Scientist: The target is endoribonuclease YbeY from unclassified Planctomycetota, possibly just one domain of it: MRIEVSFDVPADLNAEEARRAAEAALAHGGRSDGQLAIIFVSDETLAGLHGRFLGDPSRTDVMAFDLSDEEGAEFEVYISVDRAREVSASRSVSLQRELALYLVHGTLHLCGHDDHDEDARASMRRAETTIMDSLGYPRDDAPHEYASE

The starting nanobody is: DVQLVESGGGLVQPGGSLRLSCAASGRSIRLFTTGWFRQAPGKAREFVVAIGPLGWTYDAVSLEGRFTISRDNAKNTVYLQINSLRPEDTAVYYCASTSRILVDDVVEEEDMDYWGQGTLVTVSS

Backbone model:
């Protein structure tokens, strides 16, 4: 999987760390072909994209898009730095850890996970925990709640 | 750095059509907002149309949908289809691009980081 990291706004998670987190999530999800872009954005930008593509301008943490066609897999994950900063401060975890979690969460959606029911949500949280542990990030004392899922 | 090279300009009759190309090199413009501005003789350069991430398009309202933008990521190229050409469409057309994600409906020159040299479109009167 070719991984590109882009910063529309500055983030405390650098490109190498972001690429490593994406690789761990893809390996867990069994995805090896195609392209993945990880894009760090502001709340304003992500809300604008949310409104344009989902008809809902409310704030969200992360958006994942499957843009695959007959030429191959093409994935994009947009991560709110502002939302991660807010949540990390309120939960007393590092911003880097929260950004990595959003990245892993969005990438798992592209690997076929969902969290629309209790069983799927539990499976996704177990996958997140496994991947975040492998990256060396500390566990959260309470389950994460994503803003607009 | 990104380099943008326009092509496809020329002389056309009113009511005709023309397709302009903007070939990008140096970096992929897949995640960029890339589009077209034009400058008629003696006038300020004005926005025409752009295409951004996820294929979202931005159109100048005054152009009545006669300008259609598309992107070919495999060729790293953006196209401008101009239909129903009018003498007032005579201008130098510039390709411009930015790595910033633009969420406002209004696209301005100041939003763009990279510019091509321009290609002349002349509509005979």
């Amino acid at each position: 999987m070719r991984i590109e990291v882009s910063f529309d706004v500055p983030a405390d998670l650098n490109a190498e760390e972001a690429r490593r987190a994406a690789e761990a999530a893809l390996a867990h999800g069994g995805r090896s072909d195609g392209q993945l872009a990880i894009i760090f954005v502001s709340d304003e930008t992500l809300a604008g994209l949310h409104g344009r593509f989902l008809g809902d301008p409310s704030r969200t943490d992360v958006m994942a898009f499957d843009l695959s066609d007959e030429e191959g897999a093409e994935f994009e994950v947009y991560i709110s730095v502002d939302r991660a900063r807010e949540v990390s401060a309120s939960r007393s975890v590092s911003l880097q850890r929260e950004l990595a979690l959003y990245l892993v969460h969005g990438t798992l959606h592209l690997c076929g996970h969902d969290d629309h029911d209790e069983d799927a949500r539990a499976s996704m949280r177990r996958a997140e925990t496994t991947i975040m542990d492998s990256l060396g990030y500390p566990r959260d004392d309470a389950p994460h709640e994503y803003a607009s899922e | 750095d990104v380099q943008l090279v326009e092509s496809g300009g020329g002389l056309v009759q009113p009511g005709g059509s023309l397709r302009l190309s903007c070939a990008a090199s140096g970096r992929s413009i897949r995640l960029f907002t890339t589009g077209w501005f034009r400058q008629a003789p003696g006038k300020a350069r004005e926005f025409v149309v752009a295409i951004g991430p996820l294929g979202w398009t931005y159109d100048a309202v005054s152009l009545e949908g006669r300008f259609t933008i598309s992107r070919d990521n495999a060729k790293n190229t953006v196209y401008l289809q101009i239909n129903s050409l009018r003498p007032e469409d005579t201008a130098v057309y510039y390709c411009a691009s930015t790595s910033r994600i633009l969420v406002d409906d209004v696209v301005e020159e100041e939003d763009m980081d990279y510019w091509g040299q321009g290609t002349l479109v002349t509509v005979s009167s």

Colleague: All structures and binding outcomes here are computed, and none is measured.

Scientist: Numbering sequentially along each chain, what do the binder mutations L31P, T33E, W56I and D105Y do? L31 rests on target A37 and I39, and W56 on target R52 and F53. T33 has no stable contact, and D105 grazes target R52.

Colleague: Predicted affinity falls, and no reliable pose emerges. Losing two hydrophobic contacts could explain it, but the mutations can't be judged separately.

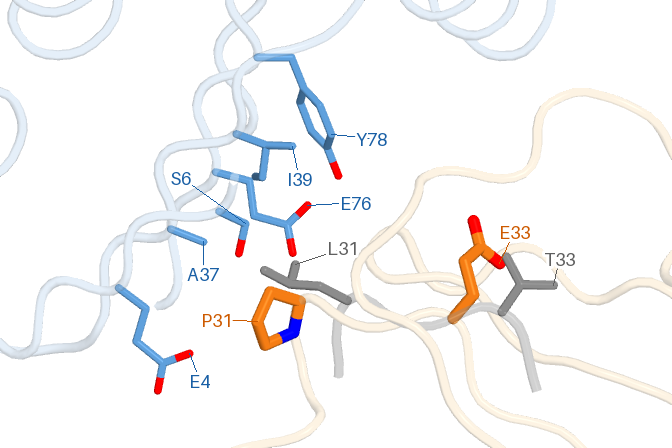
L31P and T33E near target A37, I39 and E76, with old side chains gray, new ones orange and target residues blue. The close-ups each come from a single predicted structure, whose polar contacts are dashed; some don't hold up in repeat predictions, and the text doesn't count them.

Scientist: How about R30N, L31H, W56D and V103Q? Besides the L31 and W56 contacts, R30 forms salt bridges with target E4, E74 and E76, and V103 sits against target T45.

Colleague: That design is inferior by the score, and its placement is uncertain. It removes a charge suited to the glutamates and makes three hydrophobic positions polar, any of which might matter.

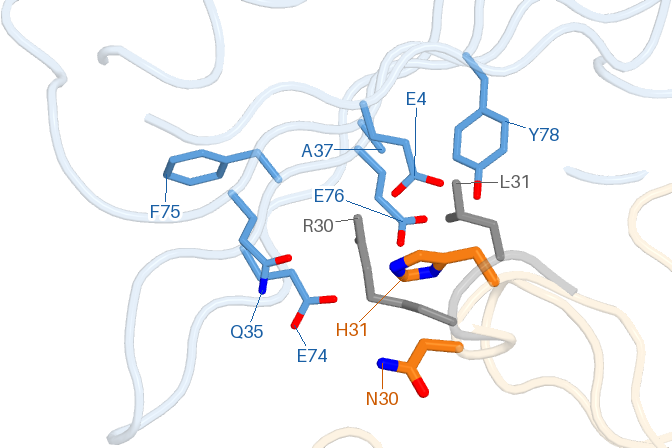
L31H and R30N, overlaid on the earlier pose, near target E4, A37 and E74.

Scientist: And P53R, L54V, I101N and D105Q? L54 nestles among target F53, F65, L67 and Y78. I101 meets target D8, T45 and Y78, with a backbone hydrogen bond to D8. P53 and D105 only brush the target.

Colleague: A predicted loss, with no dependable pose. Shortening L54 and making I101 polar may weaken the packing around target Y78.

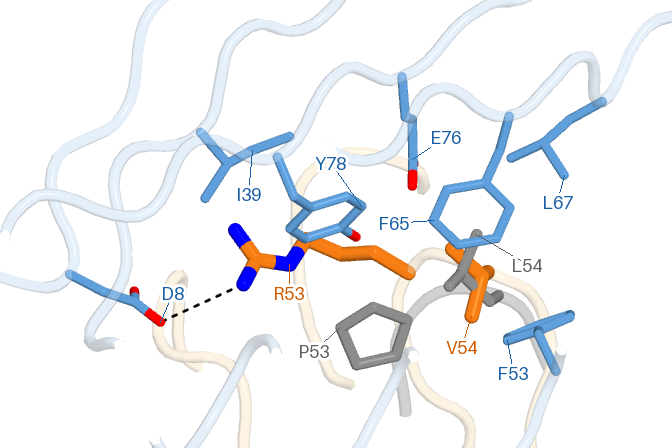
L54V and P53R near target F53, F65, L67 and Y78.

Scientist: What about L31Y alone, replacing the CDR1 leucine on target A37 and I39?

Colleague: It is expected to hurt, and the binder finds no convincing position. The ring is probably too bulky for this spot on the target's strands.

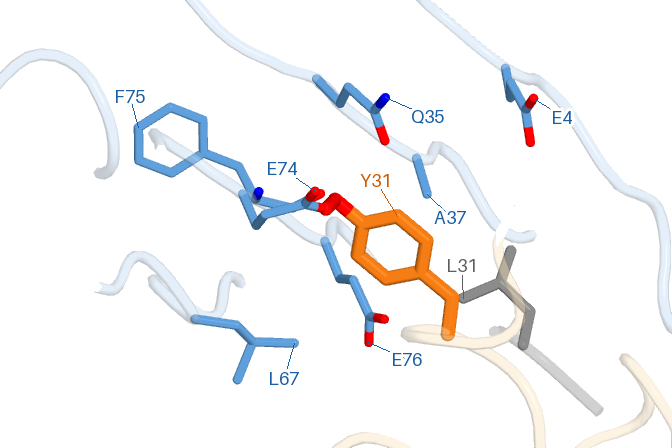
L31Y near target E4, Q35 and A37.

Scientist: G55, in CDR2, has no lasting target contact. What does G55R do?

Colleague: Predicted affinity rises sharply, making this the working design. R55 forms salt bridges with target D69 and E74 and a hydrogen bond to the target's L67 backbone. Binder L54 gains a backbone hydrogen bond to target E76, while R30 loses its bridge there. A long, positive side chain seems to reach acidic groups that glycine leaves unused.

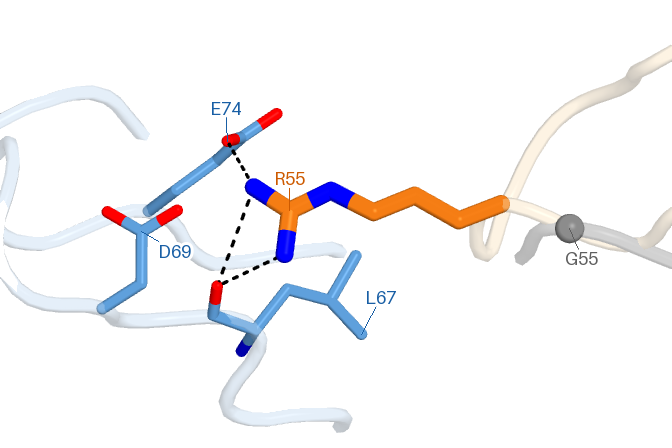
G55R beside target L67, D69 and E74.

Scientist: Then R30Q with L54R? R30 pairs with target E4 and E74, and L54 lies against target F53, F65, E76 and Y78.

Colleague: A large predicted loss, without a trustworthy pose. Putting a charge among aromatic rings may be costly, as may losing R30's salt bridges.

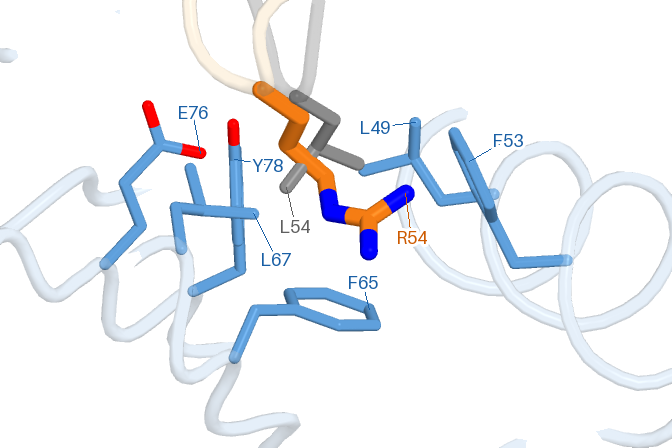
L54R near target F53, F65 and Y78.

Scientist: What of R30P with I101D? R30 has those same bridges, and I101, in CDR3, contacts target D8, T45, L49 and Y78.

Colleague: Predicted affinity decreases. The pose shifts, P30 only skims target I39 and Y78, and D101 holds no stable contact. Aspartate plausibly suits neither the hydrophobic surface nor the target's negative D8, though the proline could share the blame.

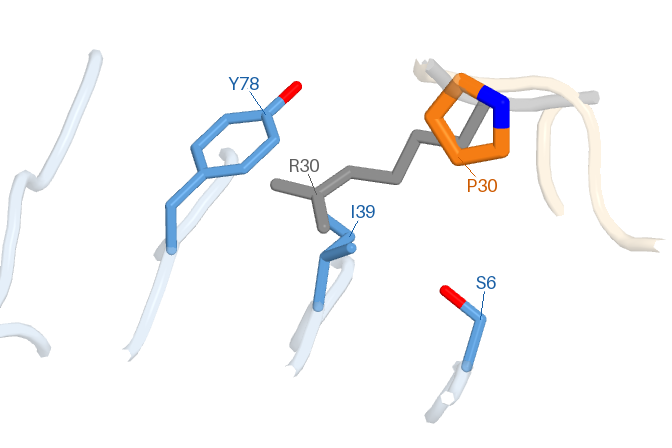
R30P, with the old binder overlaid on the new pose, near target S6, I39 and Y78.

Scientist: Suppose we combine R30N, L31Y, Y58Q and R100I. R30 bridges to target E4 and E74, and L31 touches target E4, A37 and I39. Y58 leans on target R52, and R100 grazes target D8.

Colleague: It is far inferior by the score, with no settled pose. L31Y is a suspect, given its result alone, but the others may contribute.

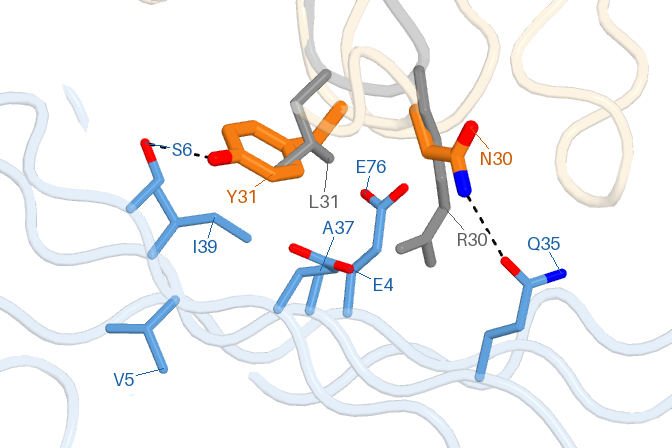
L31Y and R30N near target E4, A37 and I39.

Scientist: How do P53N and I101V fare? P53 is just within reach of target E76 and Y78, and I101 sits on target D8, T45, L49 and Y78.

Colleague: They bring a predicted gain, and both enter the working design. N53 hydrogen-bonds to target Y78. V101 no longer touches that tyrosine, but keeps its other contacts and makes a backbone hydrogen bond to target D8. The new bonds may be responsible, though neither mutation is isolated.

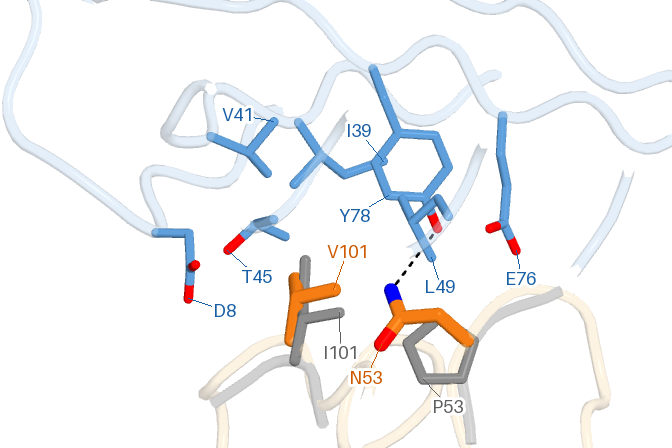
I101V and P53N near target D8, T45, L49 and Y78.

Scientist: And N53D, changing the residue bonded to target Y78?

Colleague: Predicted affinity falls. The hydrogen bond disappears, and D53 lies close to target E76. Since the two side chains have similar shapes, charge repulsion is the likely cause, despite new contacts elsewhere.

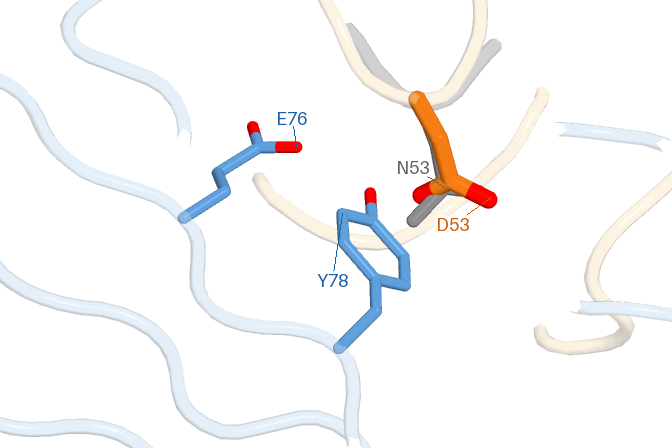
N53D beside target E76 and Y78.

Scientist: What if N53D comes with S28W, R30F and S99W? N53 bonds to target Y78, R30 pairs with target E4 and E74, and S28 and S99 brush target E4 and D8, respectively.

Colleague: That is expected to hurt badly, and no credible pose results. Three large rings beside a partly acidic surface probably add to the aspartate's cost.

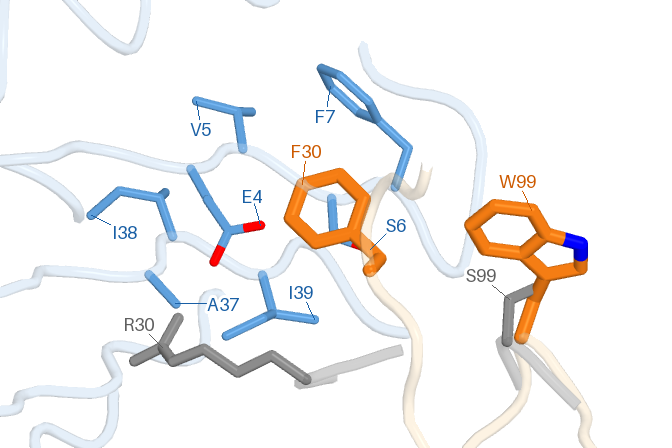
R30F and S99W, overlaid on the earlier pose, near target E4, S6 and F7.

Scientist: Consider R30L, L54F, R100P and D104Y. R30 has its two salt bridges, and L54 contacts target F53, F65, L67, E76 and Y78. R100 grazes target D8, and D104 has a backbone hydrogen bond with target R52.

Colleague: Predicted affinity decreases. F54 still fits among the aromatics, but L30 merely rests on target Q35, Y104 loses the bond, and P100 stays marginal. The missing polar interactions may account for it.

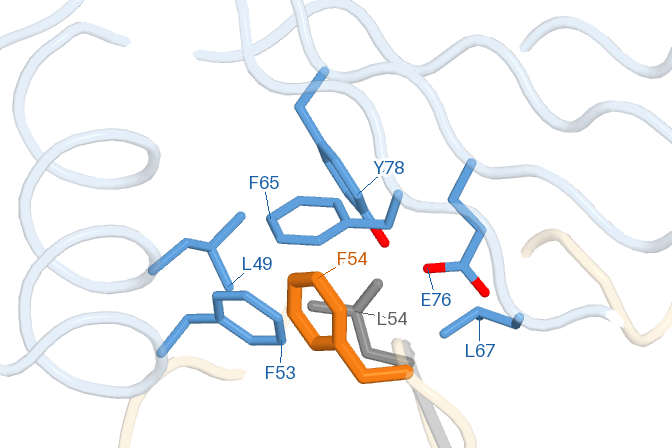
L54F among target L49, F53, F65 and Y78.

Scientist: What about I29V, L31T, D104G and V106T? L31 now rests on target A37, D104 has that bond with target R52, and I29 and V106 lack stable contacts.

Colleague: This is superior by the score, so all four join the working design. T31 hydrogen-bonds to target E4 and S6 and touches I39. G104 keeps the backbone bond, while V29 and T106 remain out of contact. Binder S28 also bonds to target E4, which R30 releases. A small hydroxyl-bearing residue seems to suit this polar strand, but the credit belongs to the group.

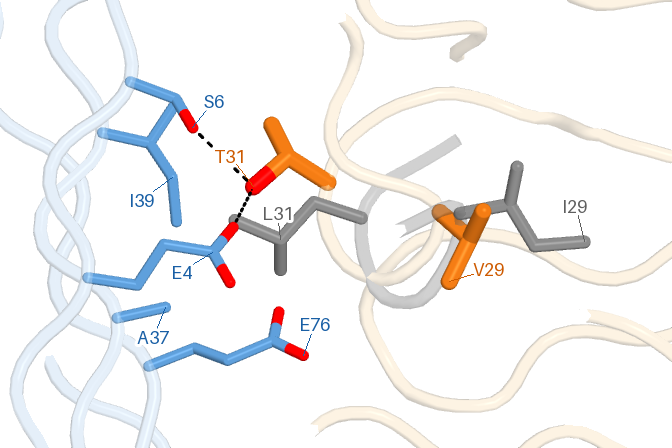
L31T and I29V near target E4, S6 and I39.

Scientist: And T31H, N53L, L54E and Y58L? T31 bonds to target E4 and S6, N53 to target Y78, and Y58 to target R52. L54 sits on target F65, L67 and Y78.

Colleague: A steep predicted loss, with the pose unresolved. Several hydrogen bonds are at stake, and E54 would bring negative charge into a hydrophobic patch beside target E76.

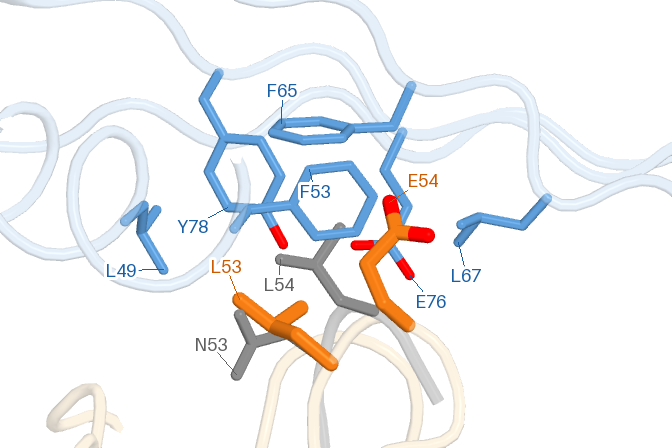
L54E and N53L, overlaid on the earlier pose, near target F65, E76 and Y78.

Scientist: V103 lies along the target's helix at T45, G48 and L49. What does V103F do?

Colleague: Predicted affinity is essentially unchanged, so valine stays. F103 touches the same three residues, suggesting room for a ring but little to gain from it.

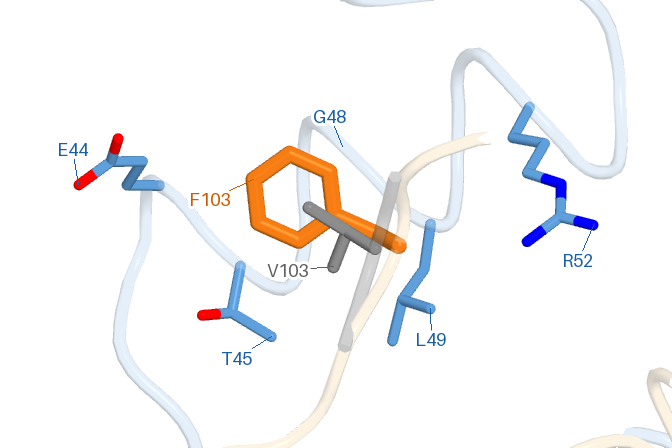
V103F beside target T45, G48 and L49.

Scientist: What about F32D, where the CDR1 phenylalanine only skims target S6, F7 and D8?

Colleague: Predicted affinity falls steeply. D32 has no stable contact, and binder T31 loses its bond to target S6 and its contact with I39. The old contacts hardly explain so large an effect. The ring may support the loop, or target D8 may repel the aspartate.

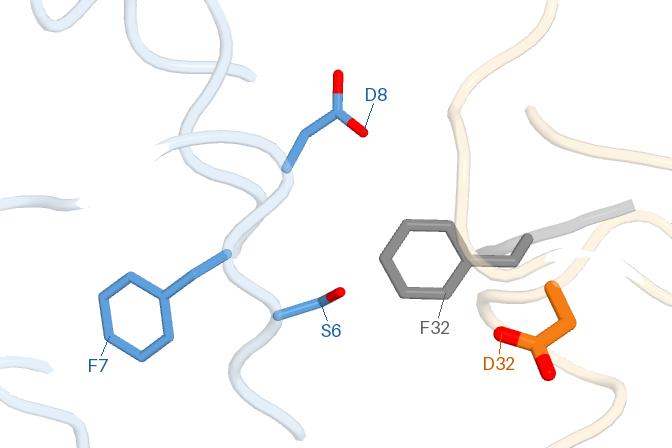
F32D near target S6, F7 and D8.

Scientist: And T31L with N53G? T31 bonds to target E4 and S6, and N53 to target Y78.

Colleague: They are expected to hurt. L31 touches only target I39, and G53 just brushes target E76 and Y78. Losing hydrogen bonds at both positions is the likely reason, though their shares are unknown.

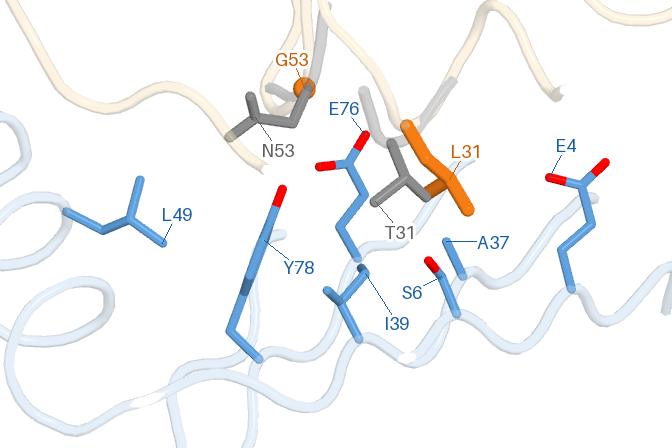
T31L and N53G near target E4, S6, I39 and Y78.

Scientist: Which design is best overall?

Colleague: The one carrying I29V, L31T, P53N, G55R, I101V, D104G and V106T. It is far superior to the start by the score, with moderate confidence in its predicted interface. Its sequence is: DVQLVESGGGLVQPGGSLRLSCAASGRSVRTFTTGWFRQAPGKAREFVVAIGNLRWTYDAVSLEGRFTISRDNAKNTVYLQINSLRPEDTAVYYCASTSRVLVGDTVEEEDMDYWGQGTLVTVSS

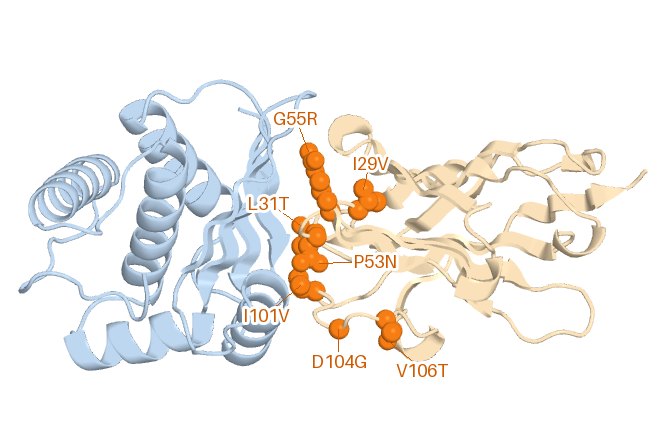
The whole final complex, with the target pale blue, the binder pale orange and side chains that differ from the start as orange spheres.

Scientist: So what does this target want from a binder?

Colleague: The predictions favor positive charge facing its acidic residues, most clearly arginine at binder position 55 for target D69 and E74. R30 also pairs with target E74, and R100 with target D8, though neither is changed alone. Small, neutral hydrogen-bonding residues suit 31 and 53: threonine for target E4 and S6, asparagine for target Y78.

They also favor hydrophobic packing, with binder L54 on target F65, L67 and Y78, and binder W56, V101 and V103 along the target's helix from T45 to F53. F32 is worth keeping despite its light contact. They disfavor tyrosine at 31 and aspartate at 32 or 53, and, less certainly, charge at 54 or 101.